Designing a minibinder against MsrA

The target is peptide methionine sulfoxide reductase MsrA: MTKSIVFGSGCFWCSEAVFSIVRGVKSTQPGYAGGTVDNPSYEMVCEGNTGHTEVTKVEYEPEEVSLRELLDIFFFMHDPTSINRQGGDVGYQYRSVIFYSDEDDVPLIRKAMDEAQKNYSKKIVTAVEQLRNFFPAEEYHKDYFKKNPNAGYCRAVIRPKVDKIKHTYEQILVR

The starting design is an 80-residue minibinder: MTLKEFKDHIKKLDPDLVFTEADLEAGFEKLGKDPDTATKSEAVKAYRLVIRKHAKNGEQKAAGFRNVRLIVEKYMPDNQ

The two are predicted to dock like this:
């Protein structure tokens, strides 16, 4: 039985690229969550007035990868102490956030965050919120890194993040 | 960062995206902003107007929007 969790960690091209190579992740879907506008476009979200965060919805098989392993990757792959930005991506839509659907996951999420804090001198600001809505991003966003590995943003921003994950988490990635 | 420098940077990231320095000047003029004194936020908005006008499809527009932010954050001073 698959489970899902929704992560905001900056650009959703980056988070999809990372989670799509993790063993036990069955699907990844870039999208928008947490805001007040229904069916937002990418352009609307970029303008910053929708309340939405760029997210990746991760569906996983718990017998192949644990929620704790996914959370460890999440906190490793981005700067969770950065308020409303991730590197060069500035705006509320790039905030660090975990949207849960199953309230029984919350204690584990909090524990993983407490452990991750040990790696940061600044306070982790990741929000932990109940998933209220989720709107899939436009089709051309899906699997963007896989489809466009040589595009400028992919070379400059995404590939370094993926390489960092491959170096550190080799044992739990798709080989 | 000059308009020529911005154009050179974004061309390196997306060679298929075509516009001129005059198009960049027009983007700033439309917002009533001076490229020499614009803040990062103002510059992003102006450059994105140009991307919106000249991108051939939604995918190129999205990539352009991200590339604008990347360039502005890398090459413009934090207090501008």
């Amino acid at each position: 039985m698959t489970k899902s969790i929704v992560f905001g960690s900056g650009c959703f091209w980056c988070s999809e690229a990372v989670f799509s190579i993790v063993r036990g992740v069955k699907s990844t879907q870039p999208g928008y969550a947490g805001g007040t506008v229904d069916n937002p476009s990418y352009e609307m979200v970029c303008e910053g007035n929708t309340g939405h965060t760029e997210v990746t919805k991760v569906e996983y098989e718990p017998e192949e990868v644990s929620l704790r392993e996914l959370l460890d990757i999440f906190f490793f792959m981005h700067d969770p102490t950065s308020i409303n930005r991730q590197g060069g991506d500035v705006g509320y839509q790039y905030r660090s956030v975990i949207f849960y659907s199953d309230e029984d996951d919350v204690p584990l999420i909090r524990k993983a965050m407490d452990e991750a804090q040990k790696n940061y001198s600044k306070k982790i600001v990741t929000a932990v919120e109940q998933l209220r809505n989720f709107f899939p991003a436009e089709e051309y966003h899906k699997d963007y890194f896989k489809k466009n590995p040589n595009a400028g943003y992919c070379r400059a921003v995404i590939r370094p993040k993926v390489d960092k994950i491959k170096h550190t988490y080799e044992q739990i990635l798709v080989r | 960062m000059t308009l020529k420098e911005f154009k050179d940077h974004i061309k390196k990231l997306d060679p298929d995206l075509v516009f001129t320095e005059a198009d960049l000047e027009a983007g700033f003029e439309k917002l009533g902003k001076d490229p020499d004194t614009a803040t990062k936020s103002e510059a992003v908005k102006a450059y994105r107007l140009v991307i919106r006008k000249h991108a051939k499809n939604g995918e190129q527009k999205a990539a352009g929007f991200r590339n604008v932010r990347l360039i502005v954050e890398k090459y413009m001073p934090d207090n501008q």

All structures, and the effects of every substitution, are inferred from computer predictions rather than measured.

1. Problem: Would E59Y with E73K be a step backward for this binder? Solution: Yes, predicted binding worsens sharply. In the starting design, binder E59 rests against target Y140 and Y144 and hydrogen-bonds to N148, while binder E73 forms a salt bridge with target R85. The candidate cannot be placed reliably on the target. Lysine may be repelled by R85, but either substitution could be responsible. The starting design remains the current lead.

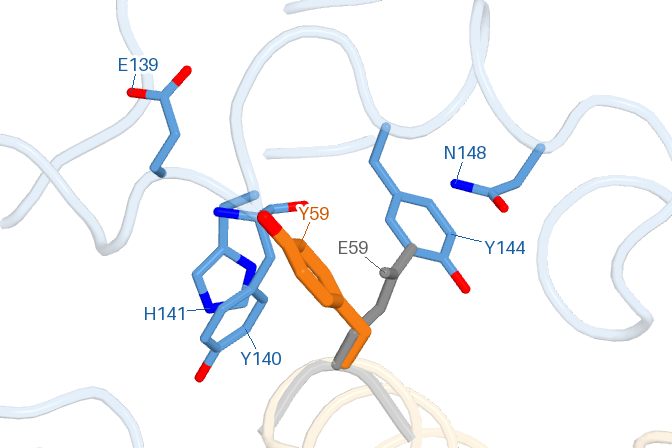
E59Y laid onto the earlier pose near target Y140, Y144 and N148, with the old side chain gray, the new one orange and target residues blue. These views use one predicted model apiece and draw its polar contacts as dashes; the text goes by what most predictions agree on, which may be fewer bonds.

2. Problem: Do R52Q and A62G bring about stronger binding than that of the current lead? Solution: No, modelled binding weakens greatly. Binder R52, on helix 3, makes a salt bridge with target E43, and binder A62, on helix 4, sits against target Y42. No dependable complex emerges after the change. Glutamine gives up the charge, while glycine removes a methyl group and tends to loosen helices, so both are plausible causes. Neither is kept.

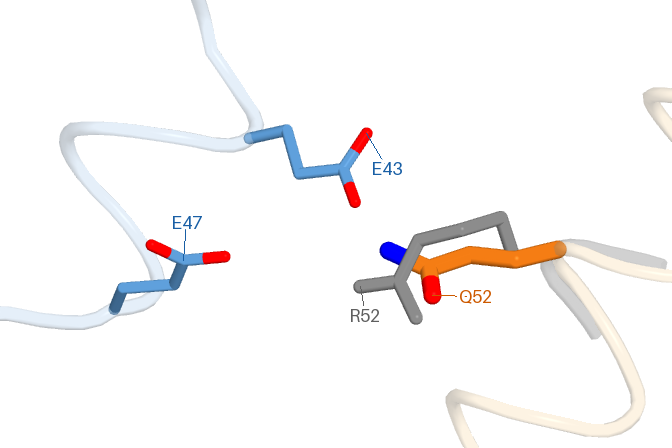
R52Q laid onto the earlier pose beside target E43 and E47.

3. Problem: Do V18I and Q60E leave binding intact? Solution: Yes, and they are predicted to improve it. Neither binder position, 18 in a loop or 60 on helix 4, touches the target consistently before or after. Elsewhere, the backbone of binder L13 gains a hydrogen bond to the backbone of target G152. That suggests a subtle change in seating, though the contacts do not show which substitution matters. This candidate becomes the current lead.

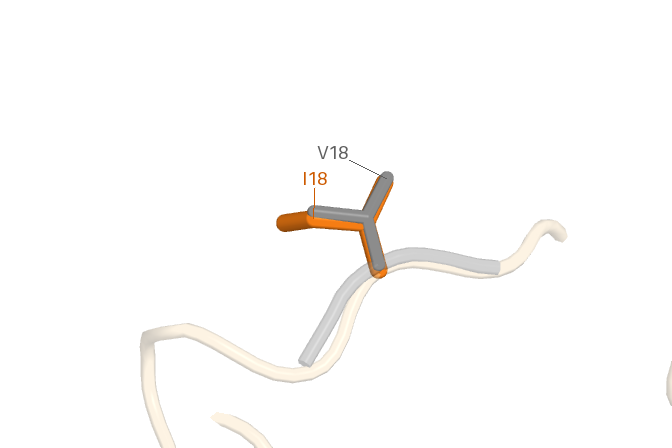
V18I, with no target residue near enough to be drawn.

4. Problem: Would R69N be a step backward? Solution: No, it is a predicted step forward. On binder helix 4, the arginine leans on target V90, whereas the asparagine lies against target D89 and hydrogen-bonds to it. A short amide seems to suit this target loop better than a long, flexible, charged side chain. The gain comes even though binder F65 loses contact with target E43, and binder E73 with target V90. R69N is carried forward.

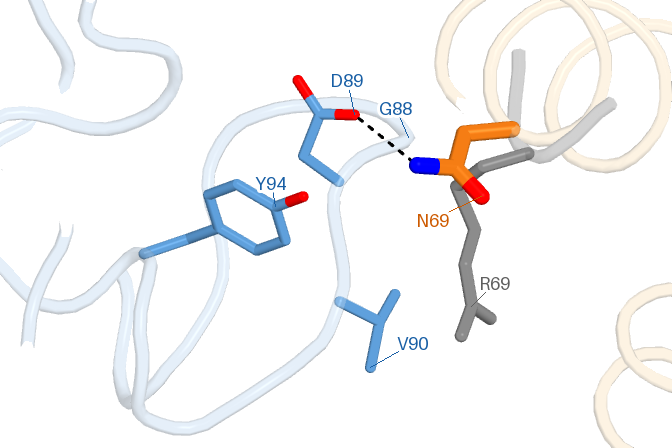
R69N beside target G88, D89, V90 and Y94.

5. Problem: Do N69Q and L70R produce stronger binding than the current lead's? Solution: No, computed binding is far weaker. Binder N69 holds the hydrogen bond to target D89, and binder L70 makes a hydrophobic contact with target V157. With both replaced, the binder finds no convincing position. Glutamine may overreach the hydrogen bond, or arginine may bring charge into a nonpolar spot. The current lead keeps N69 and L70.

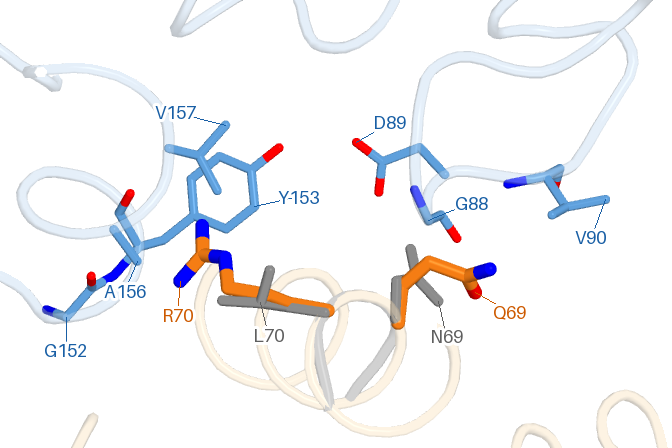
N69Q and L70R laid onto the earlier pose near target D89, Y153 and V157.

6. Problem: Does binding survive R52Y with R66W? Solution: No, the pair severely impairs predicted binding. Binder R66 reaches from helix 4 into a pocket lined by target C11, W13, Y42 and Y153, and forms a salt bridge with E54. The candidate's placement is too uncertain to read new contacts. A rigid tryptophan may fit that pocket poorly, but tyrosine at binder position 52 also forfeits the salt bridge to target E43. Both are discarded.

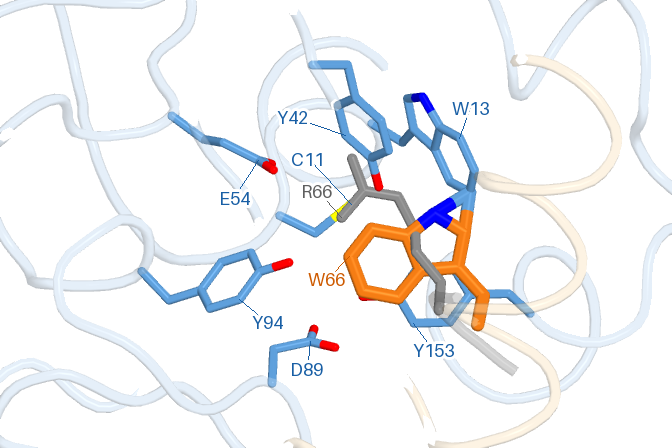
R66W among target C11, W13, Y42, E54 and Y153.

7. Problem: Would I10F with N67I set the binder back? Solution: No, modelled binding moves forward. Binder position 10, on helix 1, has no lasting target contact in either form. Binder N67 grazes target G152 and Y153, and I67 only brushes Y153, so the contacts do not explain the gain. Better packing within the binder is possible, as is a steadier helix 4, since isoleucine suits helices better than asparagine. Both substitutions join the current lead.

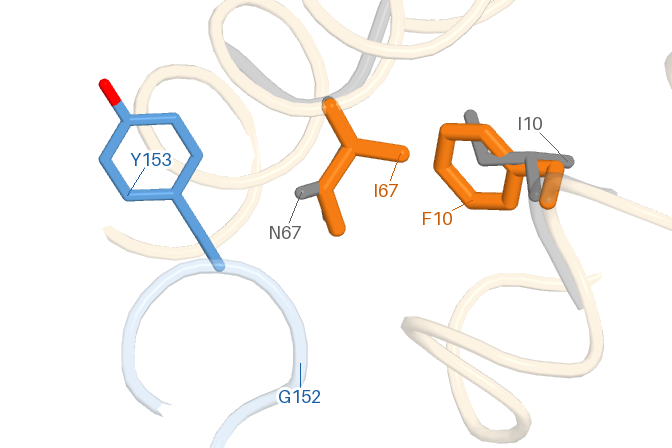
N67I and I10F, shown with target G152 and Y153.

8. Problem: Does A62K bring about stronger binding? Solution: No, predicted binding falls steeply. Binder A62 nestles against target W13 and Y42. Lysine keeps those contacts, reaches F12 and H141, and forms a salt bridge with target E54. Meanwhile, binder R66 loses target E54 and Y42 and turns to D89 and Y94. The lysine apparently crowds its neighbor out of place, showing that extra contacts need not mean a better fit. Alanine stays.

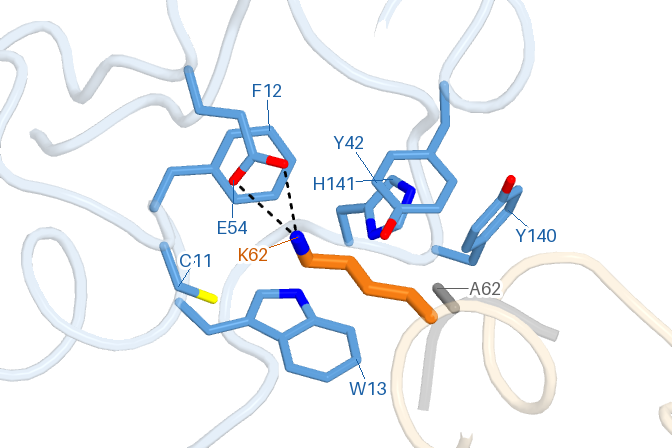
A62K among target F12, W13, Y42, E54 and H141.

9. Problem: Do E59N and R66Y leave binding intact? Solution: No, they are expected to damage it badly. In the current lead, binder E59 lies along target Y140 and Y144, and binder R66 occupies its pocket. The candidate has no trustworthy bound arrangement. Asparagine may be too short to cover the tyrosines, and a stiff ring at 66, as in candidate 6, may be unable to follow arginine's path. The pair is dropped.

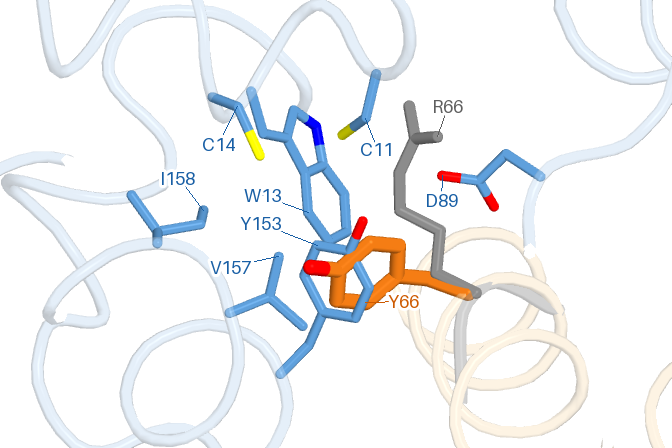
R66Y laid onto the earlier pose near target C11, W13, D89 and Y153.

10. Problem: Would E59L with R66V be a step backward? Solution: Yes, computed binding becomes much worse. Both substitutions put branched, nonpolar side chains where the binder meets target aromatics, and no reliable complex results. Valine probably lacks both the reach and the polar tip to engage the pocket around target W13 and E54. Leucine's effect beside target Y140 and Y144 cannot be separated out. The current lead stands.

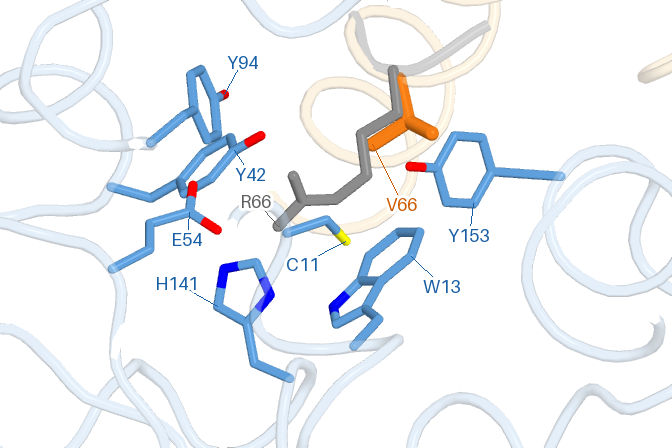
R66V laid onto the earlier pose near target W13, Y42, E54 and Y153.

11. Problem: Do L13I and K61N give stronger binding than the current lead's? Solution: No, predicted binding weakens. Binder I13 still touches target G152 from helix 1 but lacks leucine's backbone hydrogen bond to it. On helix 4, the salt bridge from binder K61 to target E43 becomes a neutral asparagine's hydrogen bond. Either loss could explain the decline, which comes despite new contacts such as binder A63 against target W13. Neither substitution is retained.

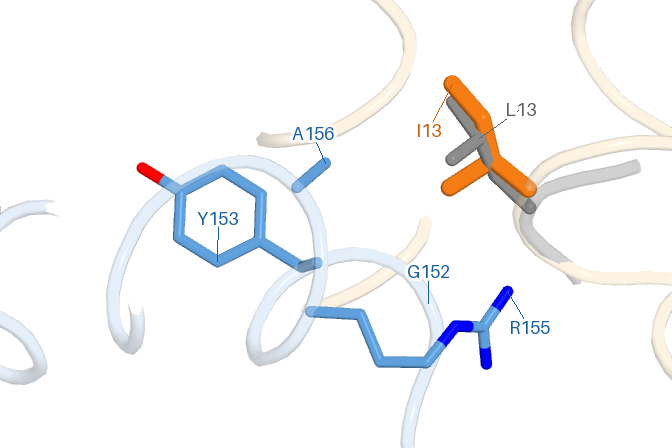
L13I beside target G152, Y153, R155 and A156.

12. Problem: Is binding preserved with G58F and A62V? Solution: No, modelled binding suffers heavily. Binder G58, on helix 4, only skims target Y140, while phenylalanine presses against Y42, E138 and Y140. Binder V62 keeps alanine's contacts with target W13 and Y42 and adds Y140 and H141. The added bulk may keep the helix from seating closely, although neither substitution is tested alone. The current lead is unchanged.

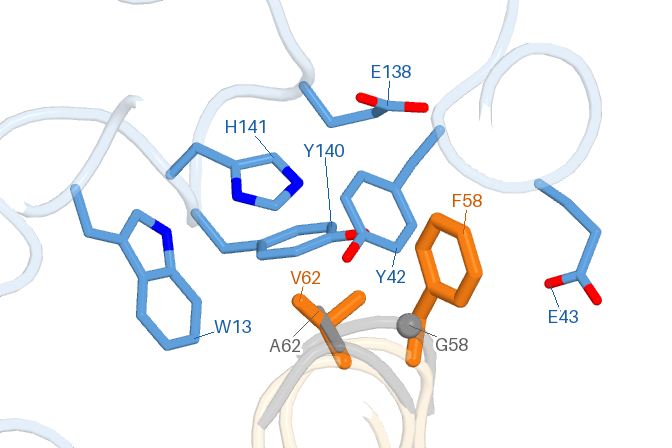
A62V and G58F near target W13, Y42, E138, Y140 and H141.

13. Problem: Would E59F with A62W move the design backward? Solution: Yes, predicted binding worsens drastically. Large rings replace binder E59, beside target Y140 and Y144, and binder A62, beside target W13 and Y42. The candidate settles into no credible position. Given the result for lysine alone at 62, tryptophan is probably too large there, though phenylalanine at 59 may contribute. Both are set aside.

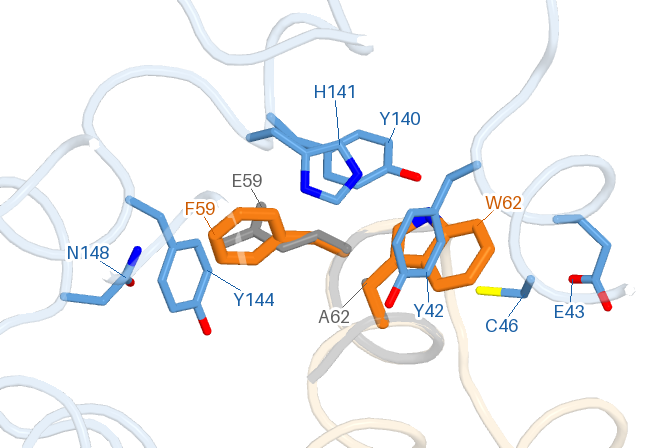
A62W and E59F laid onto the earlier pose near target Y42, Y140, H141 and Y144.

14. Problem: Do F65K and R66D strengthen binding? Solution: No, it is expected to be far weaker. In the current lead, binder F65 rests on target E43 and binder R66 pairs with target E54. The new contacts are unknown because the candidate cannot be positioned with confidence. Aspartate is short and may be repelled by target E54 and D89, while lysine removes a broad packing surface. Neither goes forward.

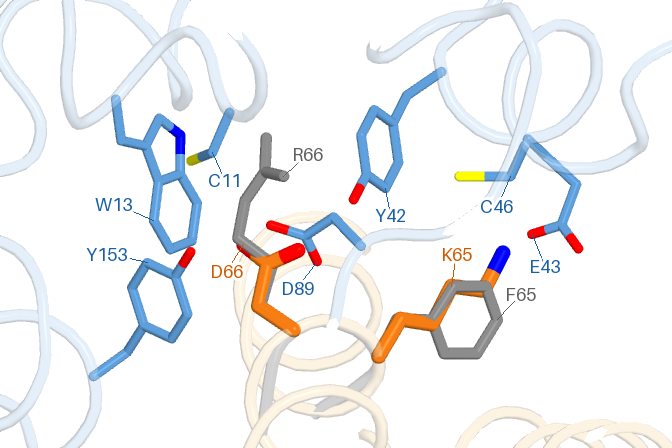
R66D and F65K laid onto the earlier pose near target W13, Y42, E43 and D89.

15. Problem: Do E59Q and R66Q leave binding intact? Solution: Yes, predicted binding is essentially untouched. Binder Q59 stays against target Y140 and Y144 and adds a hydrogen bond to N148. Binder Q66 gives up target C11 and the E54 salt bridge, but still touches W13 and Y153 and hydrogen-bonds to Y42, D89, Y94 and Y153. These bonds plausibly compensate, so neither charge appears essential when both change together. With no clear gain, the current lead stays.

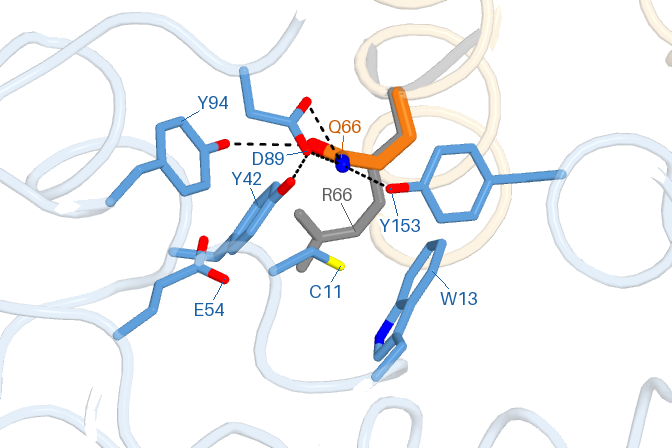
R66Q among target W13, Y42, E54, D89, Y94 and Y153.

The best design overall is candidate 7, which carries I10F, V18I, Q60E, N67I and R69N. Its interface is modelled with confidence, and its predicted binding is far better than that of the starting design.

Its sequence is: MTLKEFKDHFKKLDPDLIFTEADLEAGFEKLGKDPDTATKSEAVKAYRLVIRKHAKNGEEKAAGFRIVNLIVEKYMPDNQ

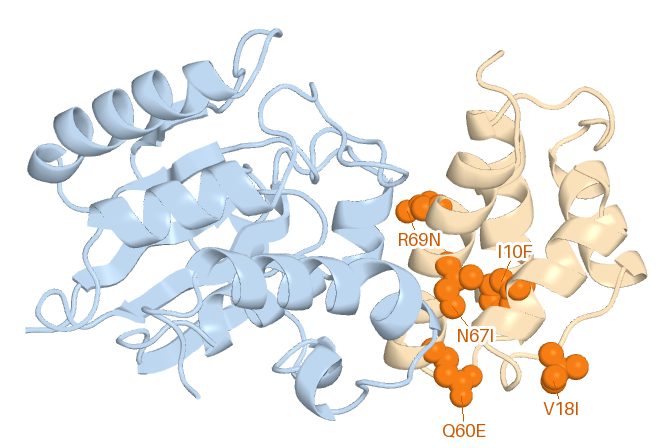
The final complex, with the target pale blue, the binder pale orange and side chains that differ from the start as orange spheres.

Against MsrA, the predictions favor an interface carried mainly by binder helix 4. Position 66 does best with a long, flexible side chain with a polar tip, arginine or apparently glutamine, among target W13, Y42 and Y153. Position 62 favors a small alanine, and position 69 an asparagine that hydrogen-bonds to target D89. Glutamate or glutamine suits position 59, against target Y140 and Y144.

Around that center, the favored designs keep binder R52 and K61 paired with target E43, binder E73 with target R85, and binder L70 against target V157. They also retain binder F65 and the backbone hydrogen bond from binder L13 to target G152. Positions with little or no target contact deserve attention too, since substitutions there improve predicted binding.

The predictions argue against extra bulk around binder positions 58 and 62, aromatic or short side chains at 66, and giving up the charges that face target E43 and R85. Only R69N and A62K are tested alone, so the other preferences rest on paired substitutions and are less certain.